The target is a HIRAN domain-containing protein from Sphingomonadales.

Target sequence: MPRELSLAVVGAQYPNKRGPTRAFGIAMCRPGDPIELRPEPKNPADERAVAVFTADNIQIGYITAERAPYIGGIIKAGREVRTIFQAPTQWGAIVRCAFDGASPSLPARRPAAAPADFDDIDQTPPAGWDI

Starting nanobody, numbered sequentially along the chain: QVQLVESGGGLVRPGGSLRLSCAASGSISRFNYMGWYRQAPGKQRELVARIYSDGNTIYADSVKGRFTISRDNAKNAVYLQMNSLKPEDTAVYYCNAYRASRGQEMYWGQGTQVTVSS

Here is the predicted structure of the unmutated complex.
Amino acid sequence: MPRELSLAVVGAQYPNKRGPTRAFGIAMCRPGDPIELRPEPKNPADERAVAVFTADNIQIGYITAERAPYIGGIIKAGREVRTIFQAPTQWGAIVRCAFDGASPSLPARRPAAAPADFDDIDQTPPAGWDI
Amino acid sequence: QVQLVESGGGLVRPGGSLRLSCAASGSISRFNYMGWYRQAPGKQRELVARIYSDGNTIYADSVKGRFTISRDNAKNAVYLQMNSLKPEDTAVYYCNAYRASRGQEMYWGQGTQVTVSS
Repeated sequence: MPRELSLAVVGAQYPNKRGPTRAFGIAMCRPGDPIELRPEPKNPADERAVAVFTADNIQIGYITAERAPYIGGIIKAGREVRTIFQAPTQWGAIVRCAFDGASPSLPARRPAAAPADFDDIDQTPPAGWDI
Repeated sequence: QVQLVESGGGLVRPGGSLRLSCAASGSISRFNYMGWYRQAPGKQRELVARIYSDGNTIYADSVKGRFTISRDNAKNAVYLQMNSLKPEDTAVYYCNAYRASRGQEMYWGQGTQVTVSS
């Protein structure tokens, strides 16, 4: 079980239902800024989806479909997950998570290439959050 | 535990100025950033301005050119100079601070009312 890991955030090009854009939310973030992960169990398109928000309550995207069940399951189990903004990417962002009360730390400055699962990610907004 | 206390709010005419102060009970050099948010009745709390530990600042578009955030580490205080005030600036203004240490600590003040009215 990793003590920390980085997760890709995708769907930044899709509009938010209300408020500032996802791209604006990413542009306002600095590495180390707090991030909130919000599971969406009532999402009819994907009940395991995990939305990603800035400290200013701006959604910046979703955790990838491959990784969302893992991180969402940890949150549903009541384990503490602390998350910070790591870096912007071409597709959205990278965030850094630590578990069970640990504080996340920023890794080496060179972010990993976009995960291969970006190619298969459903970036359609969940029903009920359409714009 | 760090406490943040806002002051300097009040009633002012359109076009007027106010300076908000946020005094911290401890050293502010340990925070990754401090800032100001505001909440008008019936609206969500929104970012007004943020100042990072390296001095970089962020402003909401609605206040750029009119508001200036600043910091005085020696006095453990953050300020918001508000010029050319408009009725739409009426809100409760909250000081905020973030420390990325163990626990990712977020602190909020109790708020100070700013009312811009003729």

All structures and effects on binding described here are computed predictions, not laboratory measurements.

In the binder's CDR2, Asn56 grazes target Arg30 and Ile58 rests against target Met28. What do the mutations Asn56Glu and Ile58Asn do?

Prediction: Binding is improved, and this candidate becomes the parent, the design on which further mutations are made. Glu56 still only brushes target Arg30, and Asn58 keeps the Met28 contact. An acid near that arginine may help, but the contacts do not explain the gain.

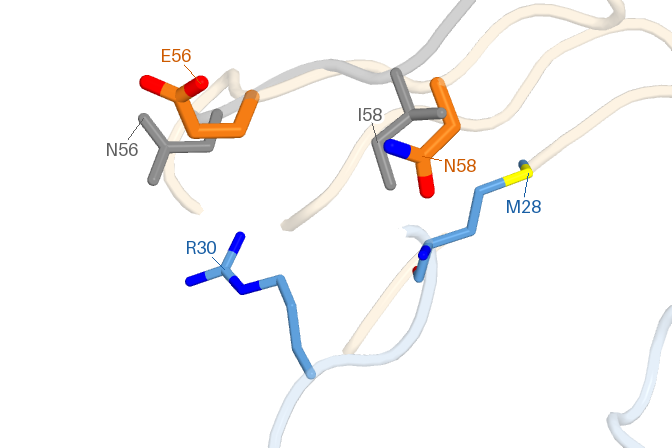
Ile58Asn and Asn56Glu beside target Met28 and Arg30, with old side chains gray, new ones orange and target residues blue. These views use one predicted model apiece and draw its polar contacts as dashes; a bond that most other predictions lack is treated as absent in the text.

Binder Tyr52 in CDR2 lies against target Arg30 and Asp33, hydrogen bonding to the latter, while Gly103 in CDR3 makes a backbone hydrogen bond to target Ser103. How does Tyr52Leu with Gly103Ala fare?

Prediction: Modelled affinity is far lower, with no reliable binding pose. Leucine lacks tyrosine's ring and hydroxyl, a plausible cause, though both mutations could contribute.

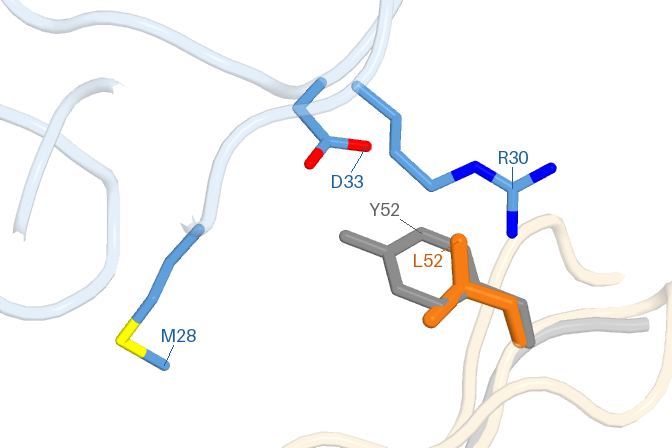
Tyr52Leu overlaid on the parent's pose, near target Met28, Arg30 and Asp33.

The binder's Tyr33 in CDR1 sits against target Asp33 and Pro34, its Glu56 grazes target Arg30, and its Arg102 in CDR3 skims target Ser103. What follows from Tyr33Asn, Glu56Thr and Arg102Phe?

Prediction: The combination is predicted to weaken binding greatly, leaving the placement uncertain. Aromatic rings stack well on proline, so losing Tyr33 may matter most.

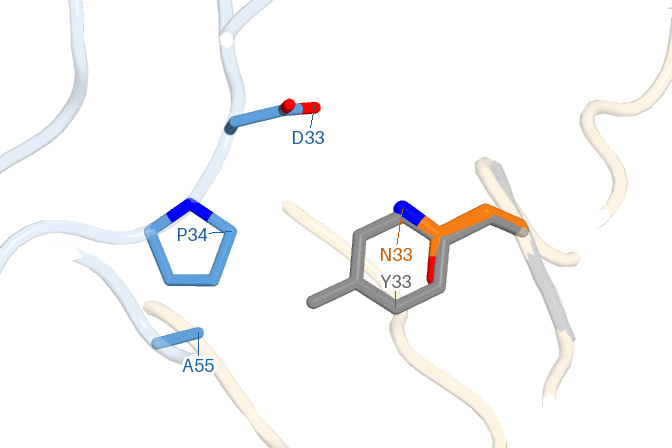
Tyr33Asn superimposed on the parent's pose, with target Asp33, Pro34 and Ala55.

Both of these binder tyrosines touch target Asp33, with Tyr33 also meeting Pro34 and Tyr52 meeting Arg30. What happens with Tyr33Arg and Tyr52Phe?

Prediction: By the model, this candidate is much less likely to bind, and no convincing complex forms. Arginine gives up the ring beside the proline, and phenylalanine cannot hydrogen bond to the aspartate. Either loss could be responsible.

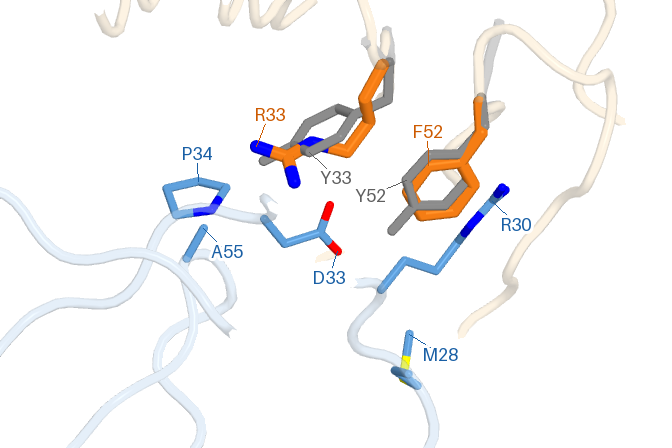
Tyr33Arg and Tyr52Phe on the parent's pose, around target Arg30, Asp33 and Pro34.

Binder Asp54 in CDR2 forms a salt bridge with target Arg30. Tyr98 in CDR3 hydrogen bonds to the backbone of target Gly32 and leans on Pro34. What is the effect of Asp54Tyr and Tyr98His?

Prediction: Computed binding is sharply reduced, without a dependable pose. Tyrosine adds bulk where a charge pair stood, and histidine may be too short to do Tyr98's job.

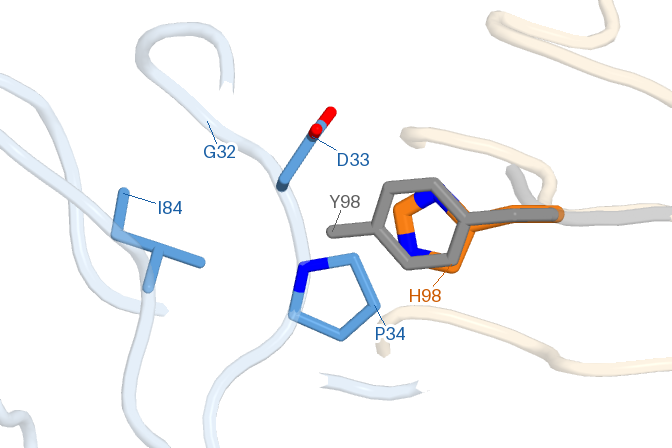
Tyr98His placed on the parent's pose, beside target Gly32, Asp33 and Pro34.

Binder Tyr98 meets target Gly32 and Pro34, whereas Ser101 in CDR3 has no lasting contact in this parent. How do Tyr98Trp and Ser101Ile compare?

Prediction: Binding is essentially unchanged in the model, so the parent stays. Trp98 keeps both interactions and adds target Asp33, while Ile101 finds no steady partner. Binder Gln104 gains backbone hydrogen bonds to target Arg82 and Ser103. Tryptophan apparently can stand in here as a large ring with a hydrogen bond donor.

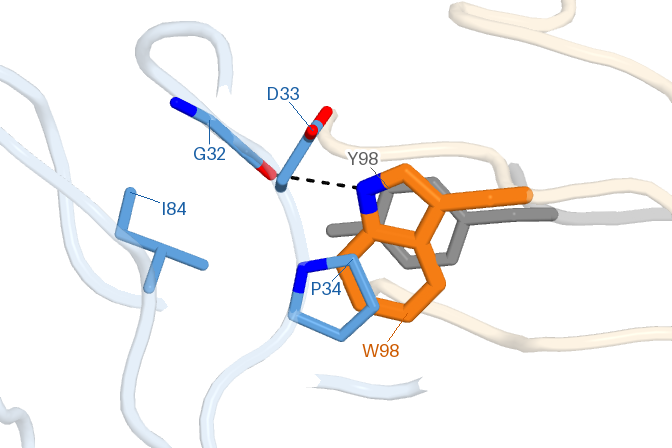
Tyr98Trp with target Gly32, Asp33, Pro34 and Ile84.

Binder Arg50 in CDR2 makes a salt bridge with target Asp56, Tyr33 covers target Asp33 and Pro34, and Arg102 lightly touches target Ser103. What comes of Tyr33Val, Arg50Asn and Arg102His?

Prediction: These mutations are predicted to destabilize the complex severely, and no pose is trustworthy. Removing both a ring and a charge pair probably outweighs the change at the peripheral position 102.

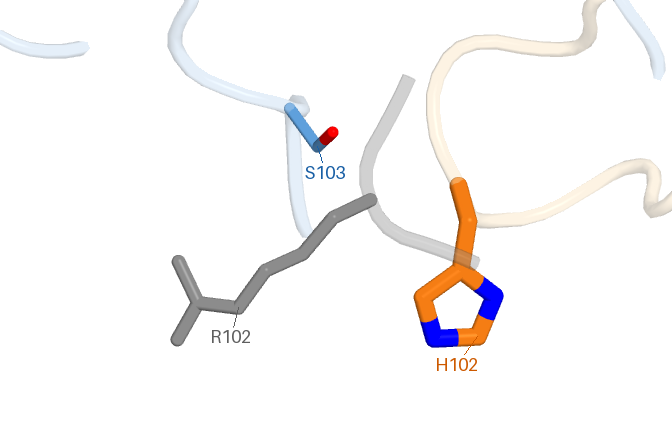
Arg102His overlaid on the parent's pose, near target Ser103.

The binder's own Arg30 in CDR1 and Ala100 in CDR3 make no steady contact, and its Arg102 only grazes target Ser103. What do Arg30Ser, Ala100Leu and Arg102Ala bring?

Prediction: Expected affinity is higher, and all three mutations pass into the new parent. Leu100 reaches target Ile84, while Ser30 stays clear and Ala102 still skims Ser103. The new hydrophobic contact is a likely contributor, though its share cannot be separated from the removal of the arginines.

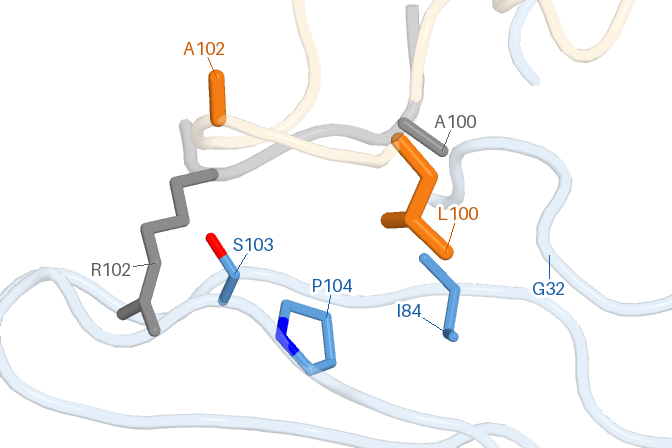
Ala100Leu and Arg102Ala near target Gly32, Ile84, Ser103 and Pro104.

Binder Asp54 pairs with target Arg30, and the backbone of Gly103 bonds to target Ser103. Where do Asp54Ser and Gly103Ala lead?

Prediction: Modelled binding is about the same, and the parent is retained. Ser54 has no stable contact, and Ala103 merely brushes target Arg82 and Ser103. Both lost interactions seem dispensable, the salt bridge perhaps because binder Glu56 also pairs with target Arg30 in this parent.

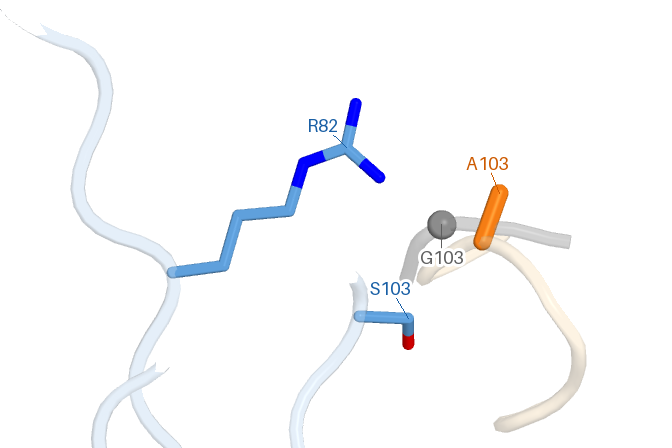
Gly103Ala beside target Arg82 and Ser103.

Along the binder's CDR2, Arg50 and Glu56 form salt bridges with target Asp56 and Arg30 respectively, and Asn58 contacts target Met28. What results from Arg50Thr, Glu56Gln and Asn58Thr?

Prediction: Binding is predicted to be far weaker, with no well-defined complex. Neutralizing both charged side chains probably strips this loop of much of its electrostatic attraction.

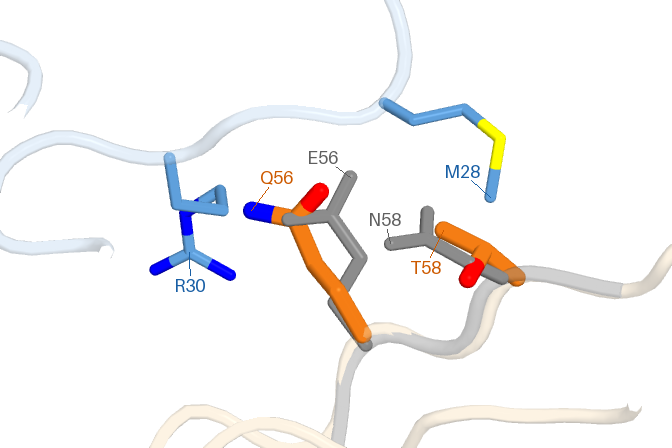
Asn58Thr and Glu56Gln on the parent's pose, with target Met28 and Arg30.

In the binder's CDR3, Gly103 hydrogen bonds to target Ser103, while Gln104 bonds to the backbone of target Thr83 and touches Ile84. What about Gly103Ala with Gln104Met?

Prediction: The pair is predicted to strengthen binding and is carried forward in a new parent. Ala103 only grazes target Arg82 and Ser103, but Met104 nestles among target Pro34, Arg82, Ile84 and Pro104. A flexible nonpolar chain plausibly suits this largely hydrophobic patch, enough to offset the lost hydrogen bonds.

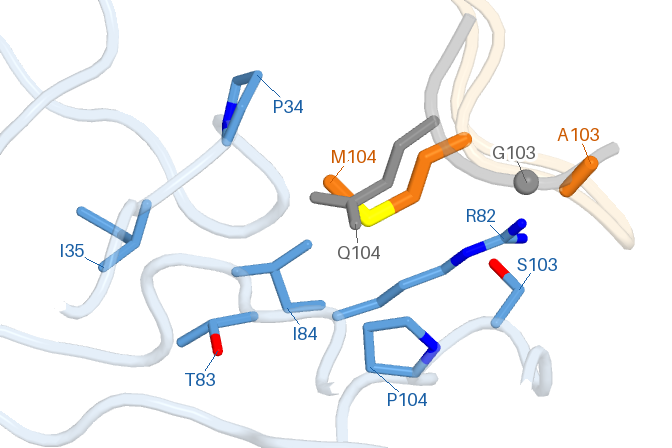
Gln104Met and Gly103Ala among target Pro34, Arg82, Thr83, Ile84, Ser103 and Pro104.

Binder Met104 now occupies that patch, and Asn58 lies against target Met28. What happens on restoring the starting residues with Asn58Ile and Met104Gln?

Prediction: Computed affinity is lower. Ile58 still contacts target Met28. Gln104 recovers the bond to target Thr83 and touches Pro104, but loses Pro34, Arg82 and Ile84. This supports the value of methionine's packing, although position 58 may contribute too.

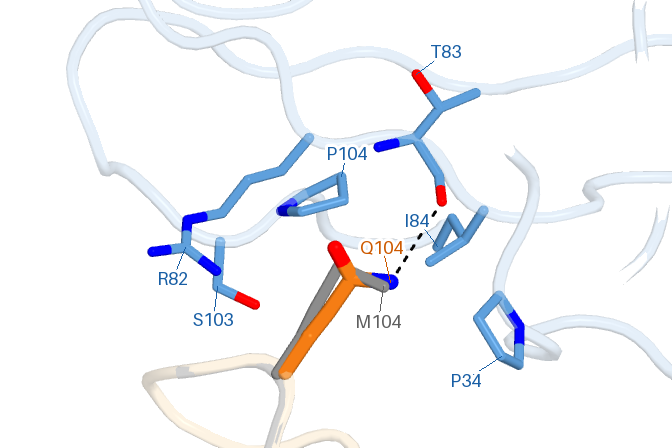
Met104Gln with target Pro34, Arg82, Thr83, Ile84 and Pro104.

Binder Arg50 pairs with target Asp56, and in this parent Ser101 makes a backbone hydrogen bond to target Ser103. How do Arg50Lys and Ser101Arg perform?

Prediction: The model rates this candidate less likely to bind. Lys50 keeps the salt bridge, but Arg101 has no steady contact. Binder Met104 gains a backbone bond to target Ser103 and Met106 settles on target Pro34, evidently without compensating. Lysine may hold the aspartate less well than arginine does, or Arg101 may disturb CDR3.

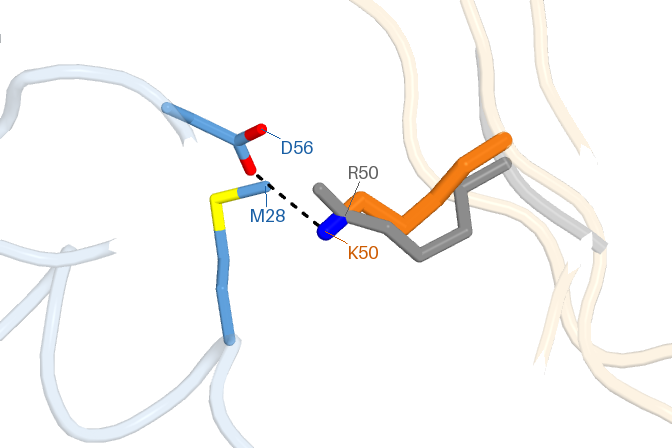
Arg50Lys near target Met28 and Asp56.

Binder Arg50 engages target Asp56, Tyr52 meets target Arg30 and Asp33, and Met106 in CDR3 brushes target Pro34. What do Arg50Lys, Tyr52Glu and Met106Phe do together?

Prediction: Modelled binding is greatly reduced, and the binder has no credible placement. Lys50 allowed a pose earlier, so suspicion falls on the other mutations, particularly Glu52, which replaces a hydrogen bond donor with a negative charge near target Asp33.

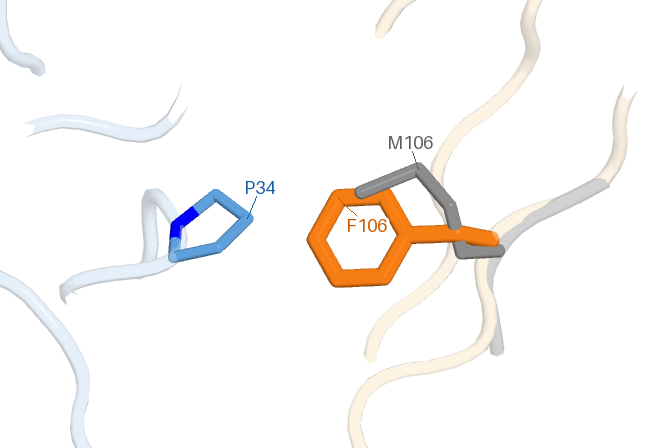
Met106Phe superimposed on the parent's pose, beside target Pro34.

Binder Asn58 touches target Met28, Tyr98 meets target Gly32 and Pro34, and Leu100 rests on target Gly32 and Ile84. What is the outcome of Asn58Asp, Tyr98Trp and Leu100Phe?

Prediction: The complex is predicted to be strongly destabilized, with no reliable pose. Trp98 was tolerated when position 100 was alanine, so enlarged rings at both sites may crowd each other. A charge beside target Met28 could also be costly.

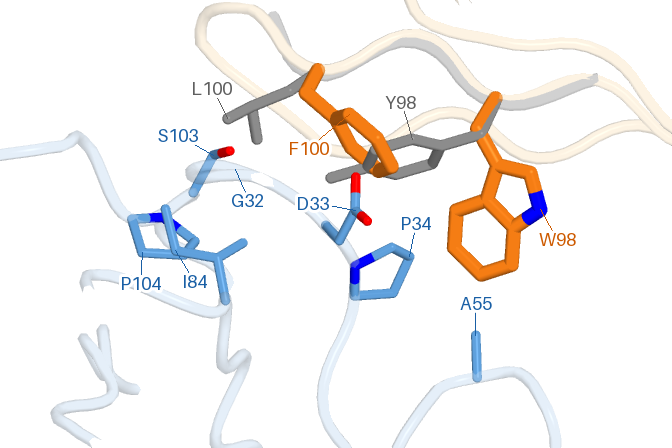
Tyr98Trp and Leu100Phe on the parent's pose, around target Gly32, Pro34 and Ile84.

The best design overall carries Arg30Ser, Asn56Glu, Ile58Asn, Ala100Leu, Arg102Ala, Gly103Ala and Gln104Met. Its predicted binding is far better than that of the starting nanobody, and its interface is modelled with confidence.

Final sequence: QVQLVESGGGLVRPGGSLRLSCAASGSISSFNYMGWYRQAPGKQRELVARIYSDGETNYADSVKGRFTISRDNAKNAVYLQMNSLKPEDTAVYYCNAYRLSAAMEMYWGQGTQVTVSS

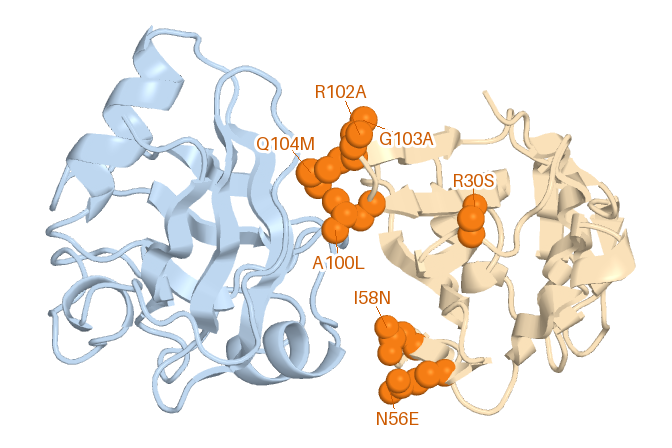
The whole final complex, with the target pale blue, the binder pale orange and side chains that differ from the start as orange spheres.

The predictions favor an aromatic core over the target's Gly32 to Pro34 loop: tyrosines at binder positions 33 and 52, and a large hydrogen-bonding ring at 98. Around it they favor complementary charges, with binder Arg50 facing target Asp56 and an acid at binder 54 or 56 facing target Arg30. Binder Asn58 meets target Met28, and framework residues Tyr37, Gln44 and Leu47 support the contact with target Asp56 and Asn57. In CDR3, the model prefers nonpolar, nonaromatic side chains near target Ile84, namely Leu100 and Met104, with small residues between them.

Changes to avoid, by these predictions, are replacing Tyr33, Tyr52 or Arg50, and enlarging 98 and 100 together. Each was tried only alongside other mutations, so these warnings remain inferences.